# Pairing with the first strand of an archaeal NusA-like factor: substitutions in a 64-residue minibinder

The target was a NusA-like transcription termination signal-binding factor from an unclassified archaeon. The site posed two chemical problems side by side. The first target strand, Asn3 to Asp9, offered backbone groups to any strand laid along it, but its side chains alternated between basic (Arg5, Lys7) and greasy (Val4, Ile6, Leu8). Next to it, the helix beginning at Thr10 showed a mixed face: Ile13, Leu16 and Ala17 were nonpolar, while Glu20 carried a negative charge. Lys28 and Asp42, of opposite charge, lay at another edge of the site.

The starting minibinder met the strand with its own first strand, residues 5 to 11, and covered the neighboring surface with its first helix, residues 35 to 47. Nothing here was measured at the bench: the structures came from a prediction model, and every effect on binding was read from that model's own scoring of the interface.

Target sequence: MTNVRIKLDTQTIQNLALFEKVTKASVKDCIEKDDEIIFIIDKKDFGKAIGRNGSNVKKMEQKLRKKVTLLKFDSNPEKFAENLLKPVPVKKASIENNDENQKILNIVIKSSQRAFPSKKVKKTKTLLKKYFPEIQEVIIRV

Starting binder sequence: MEKKLDLEIDIENNIIRIRLNDKSAVLRFKKPLDHFDVVPTVIRAYRGGDLDLEYLVKFLKELR

In silico complex, binder last:
Amino acid sequence: MTNVRIKLDTQTIQNLALFEKVTKASVKDCIEKDDEIIFIIDKKDFGKAIGRNGSNVKKMEQKLRKKVTLLKFDSNPEKFAENLLKPVPVKKASIENNDENQKILNIVIKSSQRAFPSKKVKKTKTLLKKYFPEIQEVIIRV
Amino acid sequence: MEKKLDLEIDIENNIIRIRLNDKSAVLRFKKPLDHFDVVPTVIRAYRGGDLDLEYLVKFLKELR
């Protein structure tokens, strides 16, 4: 029971419009959470969105009074997963079809130096399923 | 004069439902909806400065 309805309300559109005004970068989506706002950025404009020494991110955080996270979109789900997991290195990423012709995205990360990045992994799975609904399951392991 | 926009994208049924204040519209698409086409289109309409239902619908019909 996963009828995905994506809502754009006035506040979300205002945030997106402000982002484009400040950065001149193409924005794909904005996800507002209690402690942060996530902007999904066209990969061709990602550097412009960040700005020199992160100046545009700092400006957006000041204007929105929330943490701002920029994520680089890629139409290849393996590449998008790599982008979402940075700076955590991805050892392997692959998509396989199971016997029911359902796509499974398998990701192996290198995370042995510090604690397992559970929050980043959860966020990565959520975003992958949002933008790649054809992927039935995302598996991220060490 | 504050406008309350509620735009819902039903990806499974290729429908965009729009509520702007007391007015509403439903747009049906023959092609699959891509979330990334809808958002820039709404931003362009918003930056045009005169956001009403007819204007927003005009921009969204470009996605057909």

## Trial 1: aspartate 10 to glutamine

The substitution of aspartate 10 by glutamine, in the binder's first strand, was favored by the calculation, and it was carried forward. Aspartate 10 had formed a salt bridge with target Arg5. Glutamine gave that up and hydrogen-bonded to target Asn3 instead. Nearby, binder Phe36 gained a backbone hydrogen bond to target Lys28, while binder Lys3 lost its backbone hydrogen bond to target Thr10. A neutral amide is a good partner for asparagine, which may be why the loss of a charge pair was tolerated.

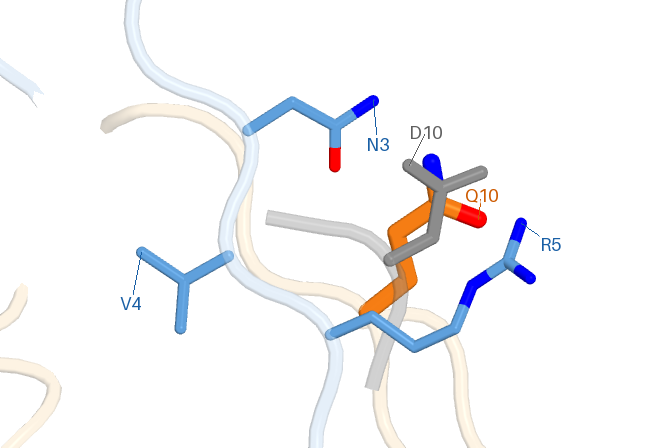
Aspartate 10 to glutamine, with the old side chain in gray, the new one in orange, and target residues Asn3, Val4 and Arg5 in blue. Dashes in these pictures mark polar contacts in a single prediction; the text goes by what most predictions agree on, which may be fewer bonds.

## Trial 2: valine 42 to leucine

Valine 42 sat on the binder's helix, against target Leu8. Its substitution by leucine was disfavored by the calculation, so the best design so far stayed as it was. Leucine still lay against Leu8, but the surroundings shifted: binder Phe36 lost its backbone hydrogen bond to target Lys28, Val39 lost target Ile6, and Ile43 lost target Ile13. Binder His35 did gain contact with target Tyr131. The larger side chain probably fitted less easily among its neighbors.

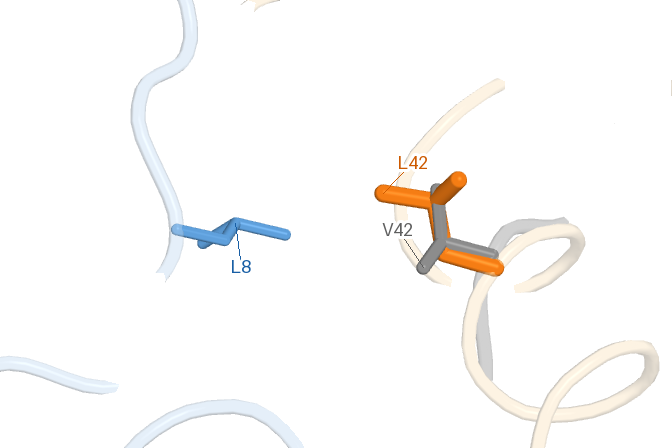
Valine 42 to leucine, beside target residue Leu8.

## Trial 3: leucine 5 to tyrosine, aspartate 6 to asparagine, leucine 7 to valine, histidine 35 to leucine

These four substitutions, three in the first strand and one at the start of the helix, were favored together by the calculation and became part of the best design so far. Tyrosine 5 kept the backbone hydrogen bonds to target Thr10 but lost the contact leucine had made with target Ile13. Residue 6 stayed on the margin of the interface, and its change removed a negative charge. Valine 7 kept its backbone pairing with target Leu8 and lost side-chain contact there. Leucine 35 gained the most: histidine had rested against target Val4 alone, whereas leucine also reached Ile6, Lys28 and Tyr131. A nonpolar side chain suits such a patch, but this trial could not separate the four contributions.

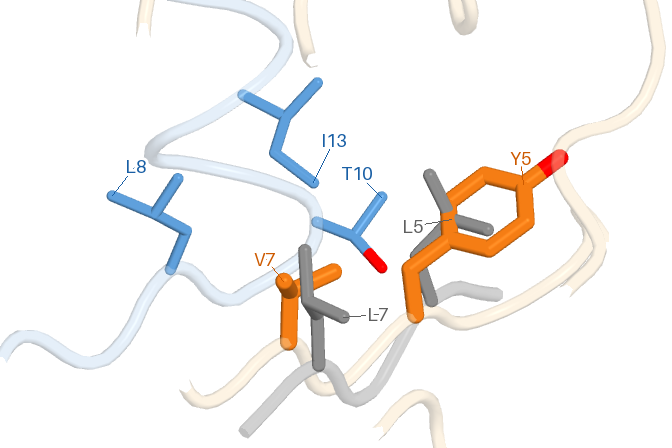
Leucine 5 to tyrosine and leucine 7 to valine, near target residues Leu8, Thr10 and Ile13.

## Trial 4: leucine 35 to glutamate

With glutamate in place of leucine 35, the design was disfavored by the calculation, and the leucine stayed. On paper the substitution had something to offer, since glutamate formed a salt bridge with target Lys28 and still lay against Val4 and Ile6. It lost target Tyr131, however, and binder Gln10 no longer rested against target Asn3. The likely reason is that a charged group is poorly placed among nonpolar side chains, and one salt bridge did not make up for that.

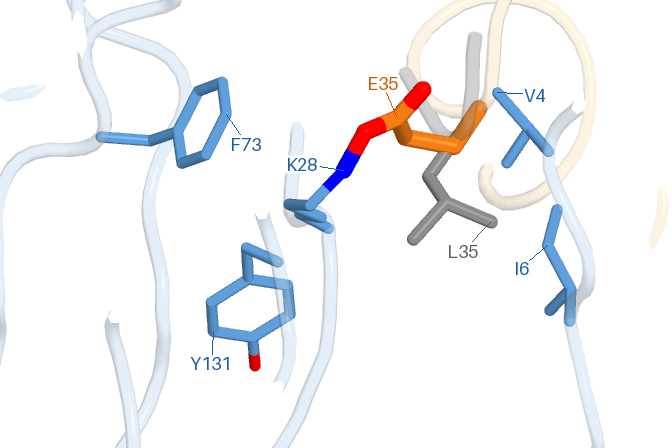
Leucine 35 to glutamate, near target residues Val4, Ile6, Lys28, Phe73 and Tyr131.

## Trial 5: glutamine 10 to tyrosine

Position 10 was tested again, this time with tyrosine, which was disfavored by the calculation; glutamine was kept. Glutamine 10 had lain against target Asn3. Tyrosine turned to target Arg5 instead, with both a hydrogen bond and side-chain contact, while binder Ile9 beside it lost its contact with target Ile6. New contacts with the arginine were therefore not enough. A bulky aromatic ring may simply be too large for this place in the strand.

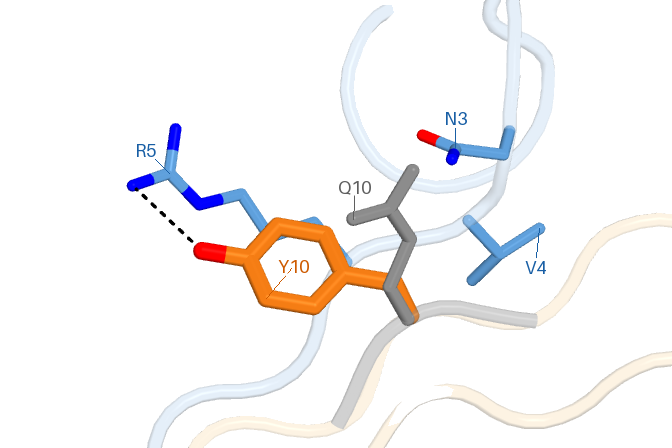
Glutamine 10 to tyrosine, near target residues Asn3, Val4 and Arg5.

## Trial 6: glutamate 12 to aspartate

Glutamate 12, near the end of the binder's first strand, made only marginal contact with target Met1 and Asn3. Shortening it to aspartate was neither favored nor disfavored by the calculation, and glutamate stayed in the best design so far. Aspartate was just as peripheral, now close to Met1 and Thr2. The two side chains carry the same charge and differ by one carbon, so a small effect is unsurprising.

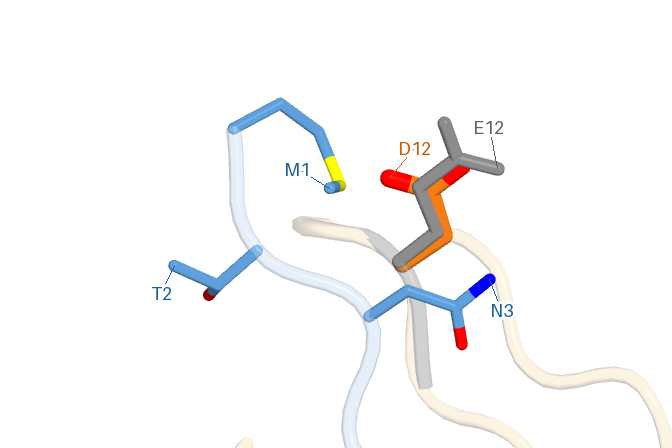
Glutamate 12 to aspartate, near target residues Met1, Thr2 and Asn3.

## Trial 7: arginine 47 to lysine

Exchanging one basic residue for another at position 47, at the far end of the helix, was disfavored by the calculation, and arginine was retained. Arginine 47 did three things: its side chain hydrogen-bonded to the backbone of target Ala17, lay against that same residue, and formed a salt bridge with target Glu20. Lysine kept the last two and lost the first. Arginine has more nitrogen groups with which to hold two partners at once, which probably accounts for the difference.

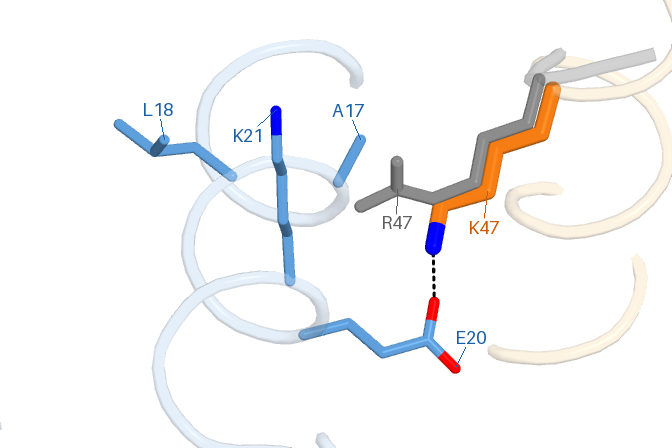
Arginine 47 to lysine, near target residues Ala17, Leu18, Glu20 and Lys21.

## Trial 8: asparagine 6 to tyrosine, phenylalanine 36 to aspartate

This pair was disfavored by the calculation, leaving the best design so far unchanged. Tyrosine 6 remained marginal, close only to target Leu8. The bigger change was on the helix, where phenylalanine 36 had spread over target Val27, Lys28, Ile41, Asp42 and Phe73. Aspartate kept only Lys28, now with a salt bridge, and stood close to the like charge of Asp42. That repulsion may have offset the new attraction, though the trial does not show which substitution did the harm.

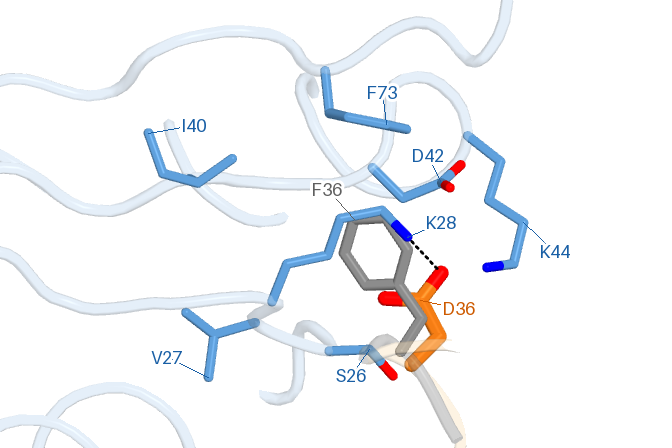
Phenylalanine 36 to aspartate, near target residues Ser26, Val27, Lys28, Ile40, Asp42, Lys44 and Phe73.

## Trial 9: leucine 51 to phenylalanine

Leucine 51 lies in a loop beyond the helix, at the fringe of the interface near target Ile13. Phenylalanine there was disfavored by the calculation and was not carried forward. The new ring came no closer to Ile13 than leucine had, and no other contact changed. The contacts do not explain the result.

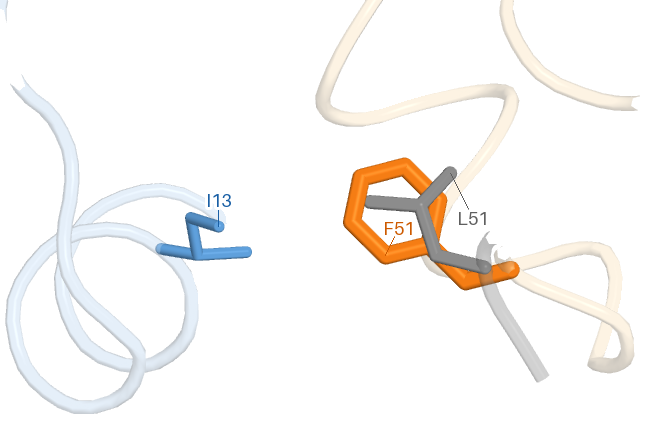
Leucine 51 to phenylalanine, near target residue Ile13.

## Trial 10: phenylalanine 36 to tyrosine

Tyrosine differs from phenylalanine by a single hydroxyl, yet at position 36 it was disfavored by the calculation, and phenylalanine remained. Of the five target residues phenylalanine had lain against, tyrosine kept only Asp42. Binder Val39 also lost target Lys28, while binder Asn13 gained backbone pairing with target Thr2. The added polar group may sit badly where most of the neighbors are nonpolar.

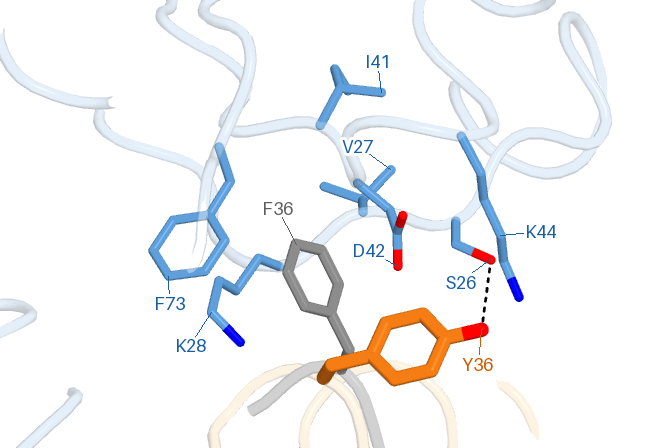
Phenylalanine 36 to tyrosine, near target residues Ser26, Val27, Lys28, Ile41, Asp42, Lys44 and Phe73.

## Trial 11: phenylalanine 36 to alanine

Cutting the same side chain back to alanine made no clear difference to the calculation, so phenylalanine was kept for the time being. Alanine still lay against target Lys28 and Asp42 but gave up Val27, Ile41 and Phe73. So much contact lost at so little predicted cost suggests that the ring had contributed little. Alanine is also small and nonpolar, so it brought neither the hydroxyl of tyrosine nor the charge of aspartate.

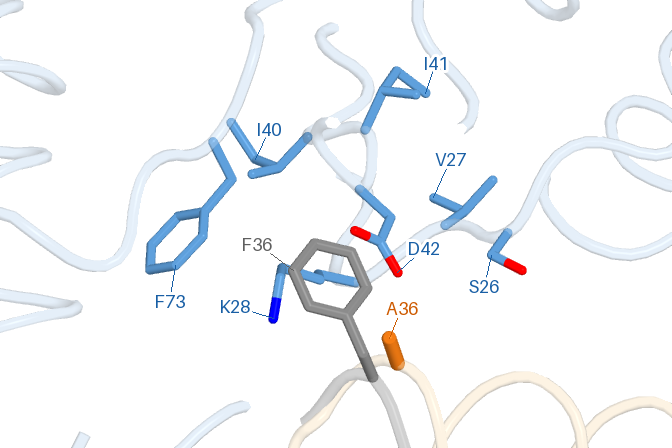
Phenylalanine 36 to alanine, near target residues Ser26, Val27, Lys28, Ile40, Ile41, Asp42 and Phe73.

## Trial 12: glutamine 10 to tryptophan, aspartate 34 to glutamine, isoleucine 43 to leucine, tyrosine 46 to asparagine

Together these four substitutions were strongly disfavored by the calculation, and none was carried forward. Tryptophan 10 left target Asn3 for Arg5, as tyrosine had done. Glutamine 34 lost aspartate's slight contact with target Lys28. On the helix, isoleucine 43 had touched target Ile13, Leu16 and Ala17, but leucine kept only Leu16; asparagine 46 kept Ile13 and lost Ala17. Reduced nonpolar contact with the target helix is a plausible part of the cost, but the shares of the four cannot be told apart.

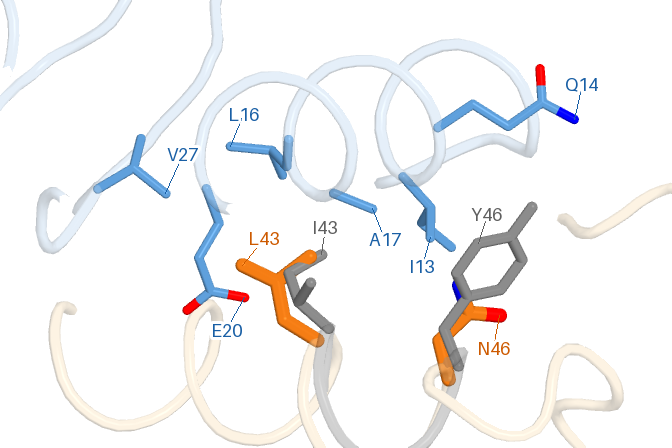
Isoleucine 43 to leucine and tyrosine 46 to asparagine, near target residues Ile13, Gln14, Leu16, Ala17, Glu20 and Val27.

## Trial 13: phenylalanine 36 to alanine, proline 40 to arginine

Alanine 36 returned, now with arginine in place of proline 40 one turn further along the helix. The pair was favored by the calculation, and both substitutions entered the best design so far. Alanine lay against target Lys28 only, and arginine 40 came no nearer than the edge of target Ser26. Binder Val42 gained target Ile13, but Leu35 lost Val4 and Tyr131, and binder Asp34 came close to the like charge of target Asp42. Alanine alone had been neutral on the same background, which points to arginine, at least alongside alanine. The contacts do not show why.

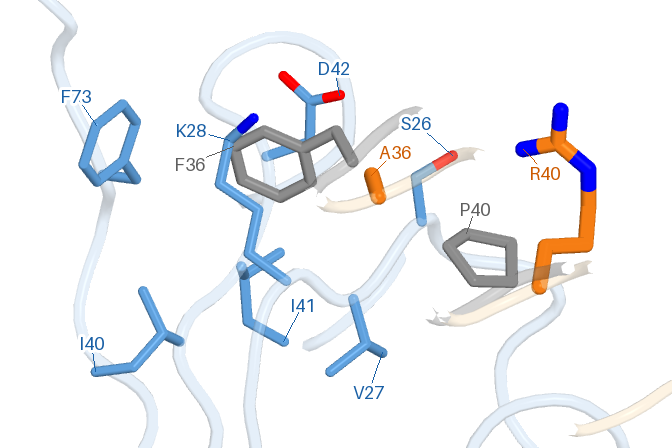
Phenylalanine 36 to alanine and proline 40 to arginine, near target residues Ser26, Val27, Lys28, Ile40, Ile41, Asp42 and Phe73.

## Trial 14: valine 7 to isoleucine

Adding one carbon at position 7, in the middle of the first strand, left the calculation essentially unmoved, and valine stayed. Isoleucine kept the backbone pairing and side-chain contact with target Leu8 and also reached target Ile13. Against that, binder Tyr46 lost its contact with target Ala17. The gain and the loss, both modest, may have cancelled.

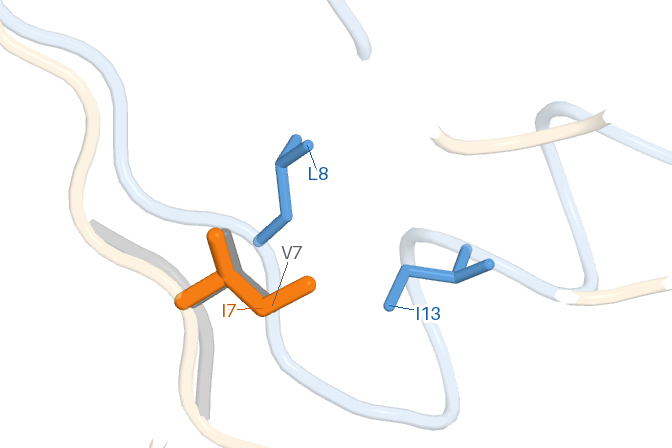
Valine 7 to isoleucine, near target residues Leu8 and Ile13.

## Trial 15: leucine 51 to phenylalanine

The loop substitution was repeated on the newer background, with alanine 36 and arginine 40 in place. This time it was neither favored nor disfavored by the calculation, and leucine remained. Phenylalanine now lay properly against target Ile13, while binder Tyr46 again lost target Ala17. The fuller contact may explain why the substitution no longer counted against the design, but it brought no predicted benefit.

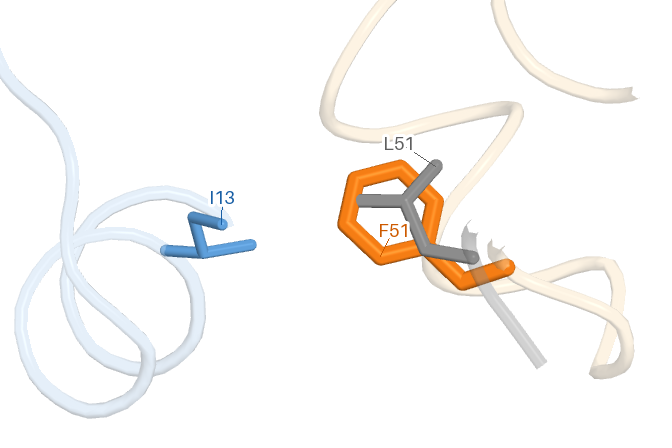
Leucine 51 to phenylalanine, near target residue Ile13.

## Trial 16: lysine 3 to arginine

Lysine 3, in the loop before the first strand, stood at the margin of the site near target Thr10. Arginine in its place was rated level with the best design so far, which was left as it was. The new side chain was equally remote from Thr10, and the only other change was, once more, the loss of contact between binder Tyr46 and target Ala17. Both residues are positively charged and neither engaged the target, so there was little to tell them apart.

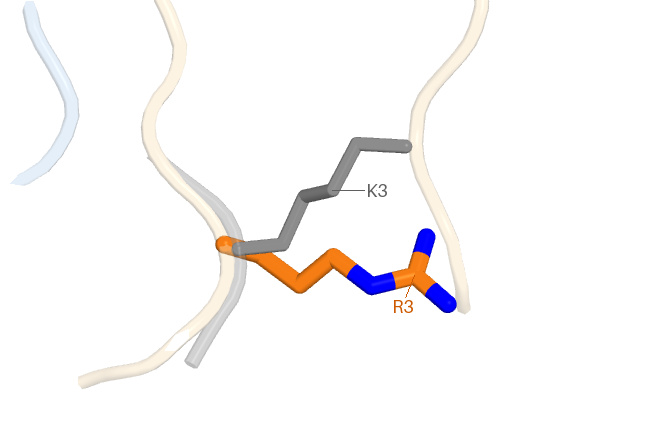
Lysine 3 to arginine, where no target residue is close enough to be drawn.

## Trial 17: glutamate 12 to aspartate

Aspartate 12 was also tried a second time, on the background with alanine 36 and arginine 40. Here it was favored by the calculation and was carried forward. Glutamate had only grazed target Thr2 and Asn3, whereas aspartate rested against Asn3. Backbone pairing also appeared on either side, between binder Ile11 and target Asn3 and between binder Asn13 and target Met1. Binder Gln10 lost a hydrogen bond to target Arg5. The shorter side chain may let the strands pair further along, but the earlier neutral result shows that this depends on the background.

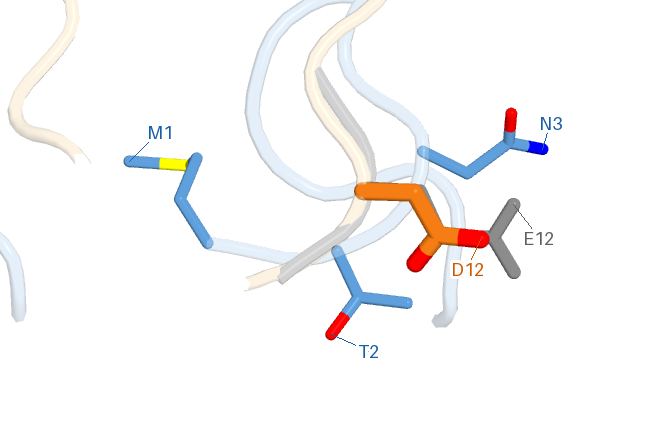
Glutamate 12 to aspartate, near target residues Met1, Thr2 and Asn3.

## The best design overall

The design that emerged from the last trial was the best overall. It was strongly favored by the calculation over the starting design, and its modelled interface was a confident one.

Final binder sequence: MEKKYNVEIQIDNNIIRIRLNDKSAVLRFKKPLDLADVVRTVIRAYRGGDLDLEYLVKFLKELR

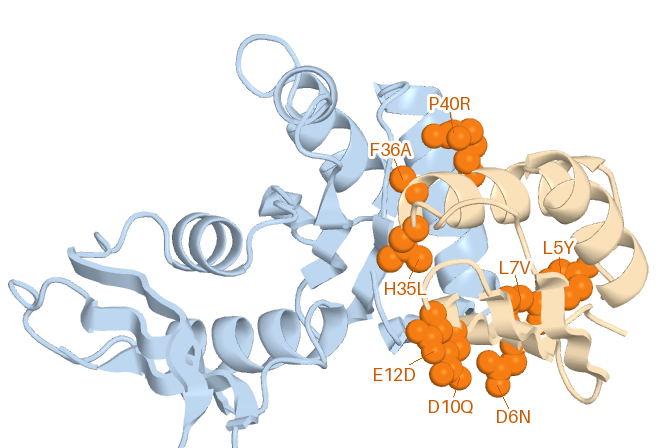
The whole final complex, with the target in pale blue, the binder in pale orange, and the side chains that differ from the start as orange spheres.

## What this target wants from a binder

The predictions favor a binder that pairs its first strand with target residues Asn3 to Thr10 and lays a largely nonpolar helix beside it. Along the strand, backbone pairing at positions 5, 7, 9 and 11 ran through the final model. Valine and isoleucine served about equally at 7. Position 10 favored glutamine over aspartate and over tyrosine; tryptophan appeared only in a poor combination. At 12, aspartate was at least as good as glutamate, and better on the later background.

On the helix, position 35 favored leucine over glutamate, even though glutamate could pair with target Lys28. Position 42 favored valine over the larger leucine. Isoleucine 43 and tyrosine 46 met the target helix in the final model, and replacing them within a larger set went badly, though neither was tested alone. Arginine 47 was favored over lysine, as it could hold both the backbone of Ala17 and the charge of Glu20.

Position 36 did not need a large ring: alanine matched phenylalanine, while tyrosine was worse. Arginine 40 looked helpful beside alanine 36, for reasons the contacts leave open. The fringe positions 3 and 51 offered no predicted gain.

What the predictions advise against is a charge placed in the nonpolar patch around position 35, bulky aromatic residues at position 10, and trust in a new salt bridge or hydrogen bond by itself, since several designs gained one and still fell behind.